Researcher: The target is a YjfA family protein from Bacillales: MSSIIVTFGLWNNQVYAESHSYDGKSPYYNGCANSAVTKDKKWIDSVSYVELKFSTTCKTAWAKVTITQPAIYNHEADARIVRETDGKAYTCDSPEGNGVVNKGQTSCYTPMVYDFDPRRAQAQGIHAIPNSDAYNKAVTIWY

The starting nanobody, numbered sequentially along its chain, is: DVQLQASGGGSVQAGGSLRLSCVASQNIDYVFFQGWYRQVPGSQRERVALISHGRADFAGSVEGRFTISRDNAKNSIYLQMNNLKPEDSAVYYCRALYDGSYWGQGTQVTVSS

Backbone model:
Amino acid sequence: MSSIIVTFGLWNNQVYAESHSYDGKSPYYNGCANSAVTKDKKWIDSVSYVELKFSTTCKTAWAKVTITQPAIYNHEADARIVRETDGKAYTCDSPEGNGVVNKGQTSCYTPMVYDFDPRRAQAQGIHAIPNSDAYNKAVTIWY
Amino acid sequence: DVQLQASGGGSVQAGGSLRLSCVASQNIDYVFFQGWYRQVPGSQRERVALISHGRADFAGSVEGRFTISRDNAKNSIYLQMNNLKPEDSAVYYCRALYDGSYWGQGTQVTVSS
């Protein structure tokens, strides 16, 4: 009986802490991107990297993936932002992102998650391996 | 871990239709993508269709004949295959990419002349 009570208590606390009105908004909503800083950068391979972006004014995080030359495939690169505390996540192709990296493009960004304490977020990035159905992947720290 | 179950394969005459289903064992919203691949014995697996948040991308050989859709309430994606041709015969696999790559078991599609 006591284990059930403890489980429900922990679950309820996490639910009450999570939602925010900035979740799922473009980084450009309400000027959040004006104070963007990069909290971590990880190379996915020799020609691509993912950044964990953070707005110091809005206390939001998002992911941006960049490749060093224009994409030669549709869906060549993508980014994902994930919040640790509740698992909320977005990709570049989520509403309010700017779309996956398609042929001719060099970058994409995700919508934001609110990332003020006790929350943390991680950026993840993928880049296609030529002539394969596989992708290279990198993940940043949690911030 | 996520398990994917593909179904809906079968035999049809050229010009016919089939609908493939892929059900995930849990909610996989906000993955990088979900999609369908196919493989003929002795060949490399080829990408047929991808879907991410209601956007779709198709191999040129199937564009205009196949459509892909997602039902998040059922944790499912679907491949509607119309005007099937003998060259569409293959084992079809569904895939989800998020913290790793997850593949369903194959489902055979056979299109006879």

Modeller: None of these binders has been made or assayed; all structures and binding effects are predictions.

Researcher: The first mutant changes the binder's F to N at position 32, H to M at 53, R to K at 55 and R to Q at 95. F32 lies against target D78, A79, R80, Q124 and I126. H53 meets target D93 and S94, R55 meets D93, and R95 hydrogen-bonds to the backbone of target D133. Do these changes reduce the binder's hold?

Modeller: Yes, the predicted hold is greatly reduced, with no reliable placement on the target. Losing F32's broad aromatic contact may contribute, but the four changes cannot be separated.

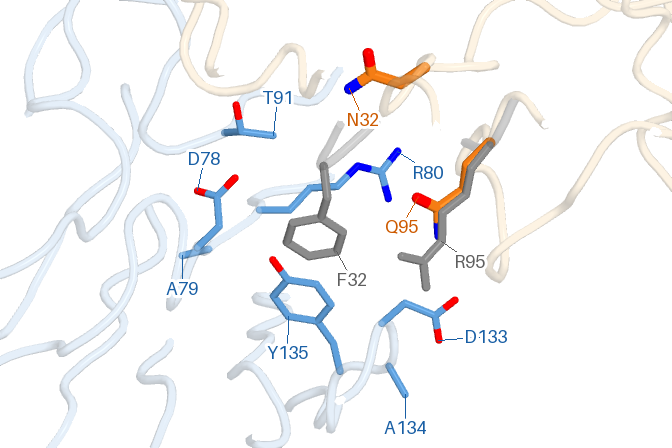
F to N at position 32 and R to Q at 95, overlaid on the parent pose, with old side chains gray, new ones orange and target residues including D78, R80 and D133 blue. The close-ups each come from a single predicted structure, whose polar contacts are dashed; the text follows the consensus of the predictions, so the two can differ.

Researcher: Binder Y30 rests on target A89 and makes a backbone hydrogen bond to R80, while binder D57 grazes target N74. Would Y to R at position 30, F to L at 32, D to E at 57 and R to K at 95 be a gain or a loss?

Modeller: A large predicted loss, again without a dependable pose. Keeping 32 hydrophobic and 95 positive appears insufficient in this combination.

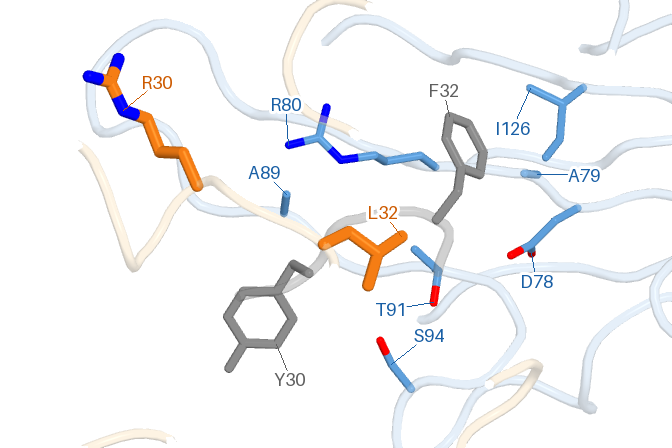
F to L at position 32 and Y to R at 30, overlaid on the parent pose near target R80, A89 and I126.

Researcher: True or false: R to Y at position 55, which leans on target D93, alters binding very little.

Modeller: True, as predicted binding goes, so the parent sequence stays. Tyrosine only brushes D93, suggesting that the arginine's contact adds little.

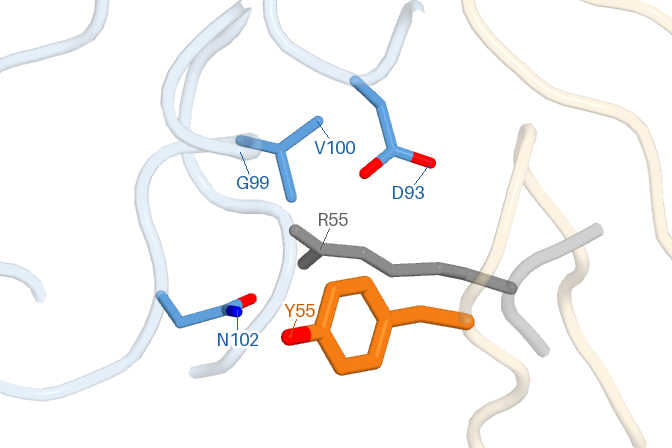
R to Y at position 55, near target D93, G99 and V100.

Researcher: Would Y to N at position 30, the contact with target R80 and A89, improve our hit?

Modeller: Yes, a predicted improvement, and this becomes the parent sequence. Asparagine keeps both contacts, so the ring seems dispensable. Binder R45 also gains a salt bridge to target D133, though the local contacts do not explain the benefit.

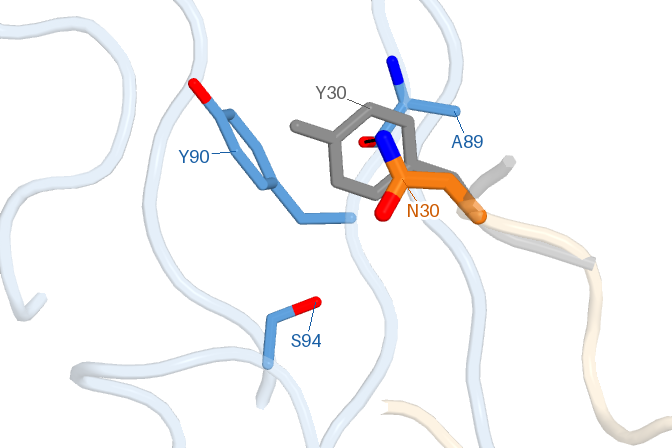
Y to N at position 30, near target A89, Y90 and S94.

Researcher: Take F to K at position 32, H to Y at 53, R to K at 55 and L to T at 97. F32 covers the target patch around I126, H53 and R55 meet target D93, and L97 sits against target Y135. Does the hold weaken?

Modeller: Yes, the predicted hold is far weaker, and no trustworthy pose emerges. Replacing two hydrophobic contacts with charged or polar groups is a plausible cause.

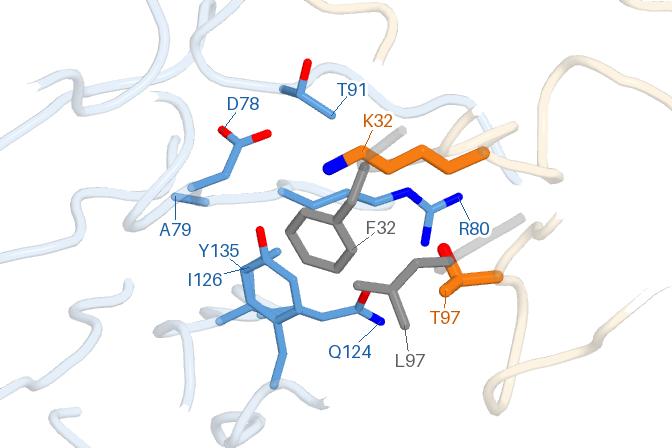
F to K at position 32 and L to T at 97, overlaid on the parent pose near target R80, I126 and Y135.

Researcher: Binder D99 makes a backbone hydrogen bond to target K137. Is D to I at position 99 a gain or a loss?

Modeller: A predicted gain, carried into the parent sequence. Isoleucine preserves that bond and adds packing against target Q124 and V139. Its branched hydrocarbon probably suits this strand surface better than a carboxylate.

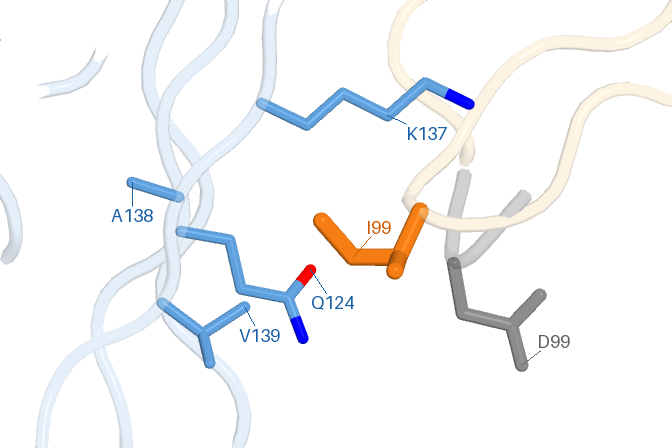
D to I at position 99, near target Q124, K137 and V139.

Researcher: Consider N to L at position 30, F to L at 32, F to Y at 33 and R to S at 95. On the target, the old residues contact A89 and R80, the I126 patch, Y135, and D133, respectively. True or false: binding hardly moves.

Modeller: False; predicted binding deteriorates sharply, leaving the pose uncertain. Every mutant so far that replaces F32 fares badly, which implicates the ring without isolating it.

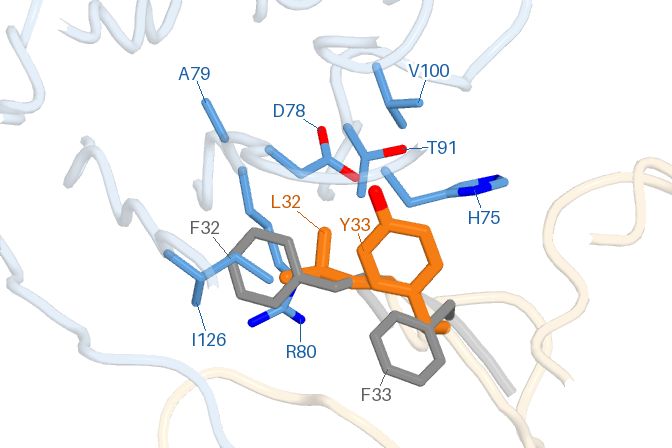
F to L at position 32 and F to Y at 33, near target H75, D78, R80 and I126.

Researcher: What about Q to T at position 34, H to E at 53, G to R at 54 and G to E at 100? Q34 and G54 lack stable contacts, H53 meets target D93 and S94, and G100 skims target K137. Would this improve our hit?

Modeller: Yes, a computed improvement, and all four enter the parent sequence. Binder R54 forms a salt bridge with target D93 and hydrogen-bonds to the backbone of D93, S94 and G97. Binder E53 packs along that loop, E100 pairs with target K137, and T34 makes no lasting contact. Complementary charges and added hydrogen bonds probably help, but the credit belongs to the set.

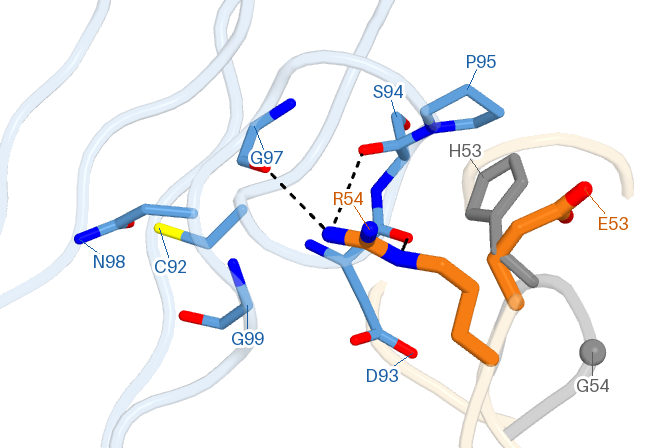
H to E at position 53 and G to R at 54, near target D93, S94, P95 and G97.

Researcher: Binder Y98 only grazes target R80. Does Y to L at position 98 loosen the hold?

Modeller: No, the predicted hold is essentially unaffected, and Y98 stays. Leucine makes fuller contact with R80, apparently to little advantage.

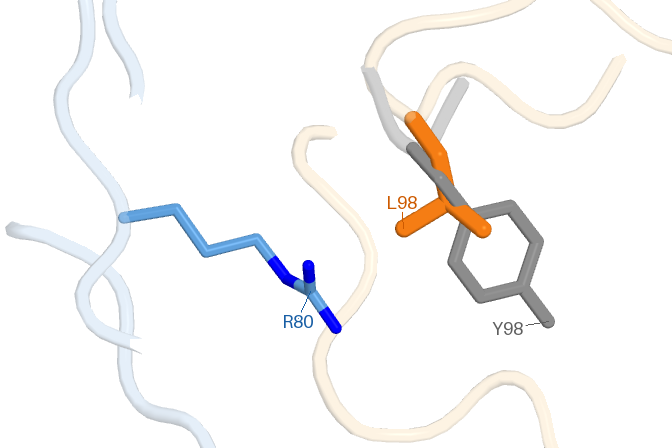
Y to L at position 98, beside target R80.

Researcher: Binder E53 and R54 grip the target's D93 loop, and L97 meets target Y135. Are E to S at position 53, R to N at 54 and L to V at 97 a gain or a loss?

Modeller: A predicted loss. S53 still touches target D93, but N54 and V97 have no persistent contacts, and binder L50 and S52 let go of target H75. The shorter side chains may lack the necessary reach.

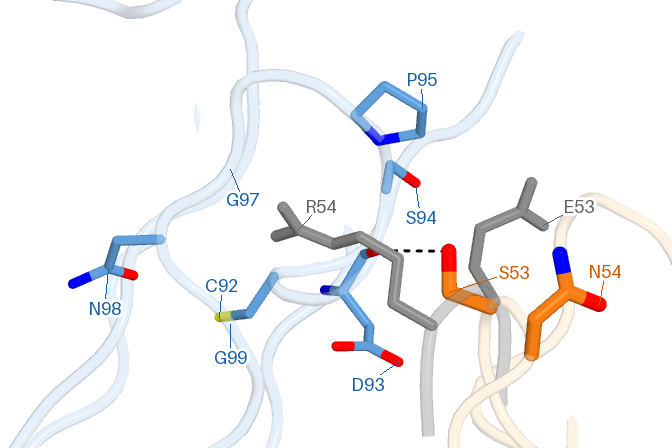
R to N at position 54 and E to S at 53, near target D93, S94 and P95.

Researcher: Binder R55 now makes a backbone hydrogen bond to target D93. True or false: R to T at position 55 makes little difference.

Modeller: True in the predictions, so R55 remains. Threonine keeps that bond, adds another to D93 and touches target H75, while binder D57 bonds to target N74. Extra contacts do not always bring a better outcome.

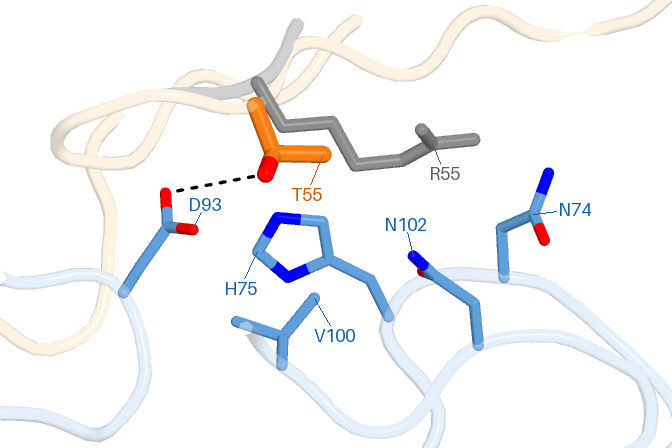
R to T at position 55, near target N74, H75 and D93.

Researcher: Binder V31 brushes target R80 and T91, L50 rests on target H75, and S52 hydrogen-bonds to H75 and D93. Would V to P at position 31, L to I at 50 and S to G at 52 improve our hit?

Modeller: Yes, modelled binding improves, and the parent sequence takes all three. P31 and I50 keep similar contacts, while G52 only skims target D93. Binder F32, F33 and R47 gain contacts with target G125, H75 and N74, respectively, although losses include binder E100's salt bridge. Proline restricts a backbone and glycine frees it, so the loops may settle better, but no single change is isolated.

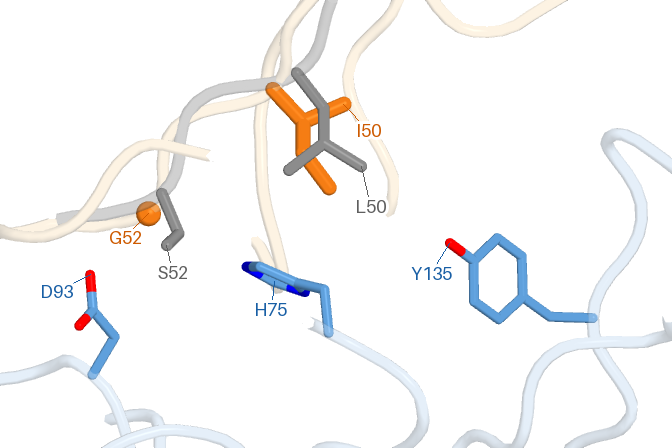
S to G at position 52 and L to I at 50, near target H75, D93 and Y135.

Researcher: Binder F32 now spans target D78, A79, R80, Q124, G125 and I126. Does F to I at position 32 reduce the hold?

Modeller: Yes, the predicted hold is reduced. Isoleucine retains D78, R80 and I126 but loses the rest, and a new salt bridge from binder R55 to target D93 does not compensate. A broad, flat ring probably covers these strands better than a branched side chain.

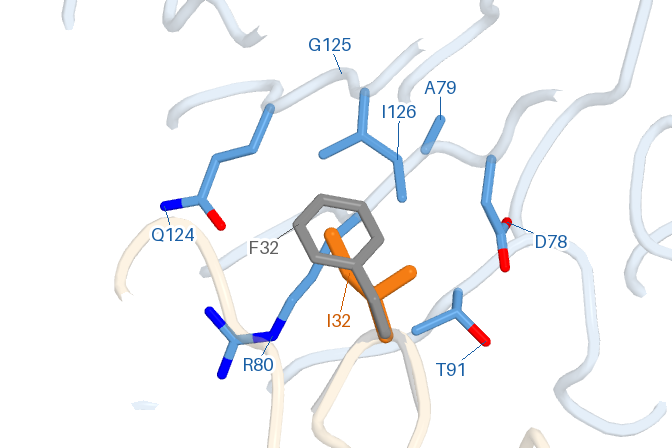
F to I at position 32, near target D78, R80, Q124 and I126.

Researcher: Take I to Q at position 50, E to L at 53, R to N at 54 and L to I at 97. The old residues engage target H75, the D93 loop and Y135. Gain or loss?

Modeller: A large predicted loss. L53 and N54 keep backbone bonds to target D93, but N54 loses the loop packing, Q50 scarcely reaches target H75, and I97 loses Y135. Binder R45's salt bridge also disappears. Weakening several patches together is the likely explanation.

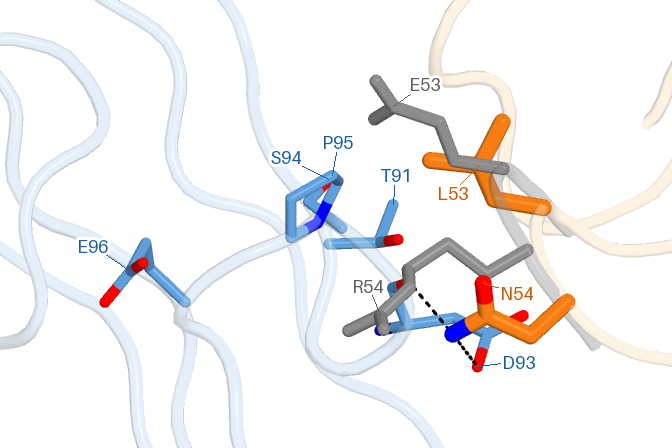
E to L at position 53 and R to N at 54, near target D93, S94 and P95.

Researcher: True or false: R to K at position 55, with its backbone bond to target D93, leaves binding much the same.

Modeller: True, by prediction, and the parent sequence stands. Lysine keeps the bond, as expected for a contact made through the backbone.

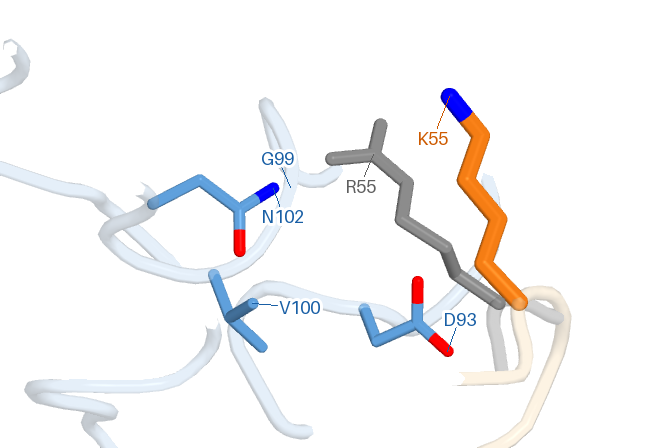
R to K at position 55, near target D93, G99 and V100.

Researcher: Which design is best overall?

Modeller: The one carrying N30, P31, T34, I50, G52, E53, R54, I99 and E100. It is predicted to bind far better than the start, with a confidently modelled interface: DVQLQASGGGSVQAGGSLRLSCVASQNIDNPFFTGWYRQVPGSQRERVAIIGERRADFAGSVEGRFTISRDNAKNSIYLQMNNLKPEDSAVYYCRALYIESYWGQGTQVTVSS

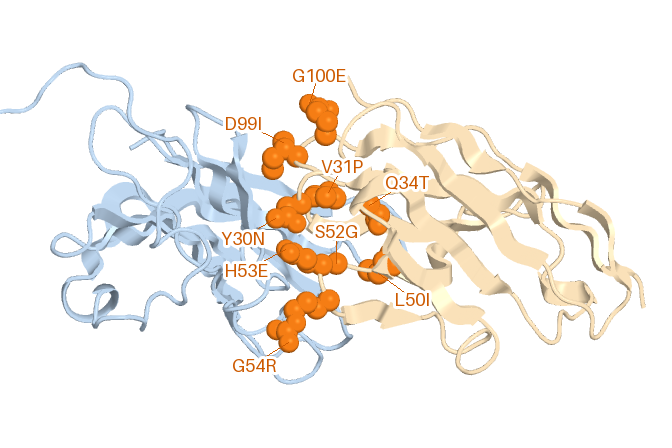
The final complex, with the target pale blue, the binder pale orange and side chains that differ from the start as orange spheres.

Researcher: What does this target want from a binder?

Modeller: The predictions favor hydrophobic coverage of its strands: phenylalanine at binder position 32 over target R80 and I126, leucine at 97 against Y135, and isoleucine at 99 against Q124 and V139. At 30, they prefer asparagine to tyrosine.

They also favor binder G52, E53 and R54 along the target's D93 loop, with hydrophobic I50 against target H75, though that evidence, like the case for L97, comes from grouped changes. Binder F33 spans target H75 and Y135, while binder Y37, R45, R95 and W103 surround target D133 with aromatic and positive groups. Binder position 55 tolerates varied side chains, and 98 accepts leucine. The predictions argue against removing the ring at 32, and against combinations that shorten R54 and put a beta-branched residue at 97.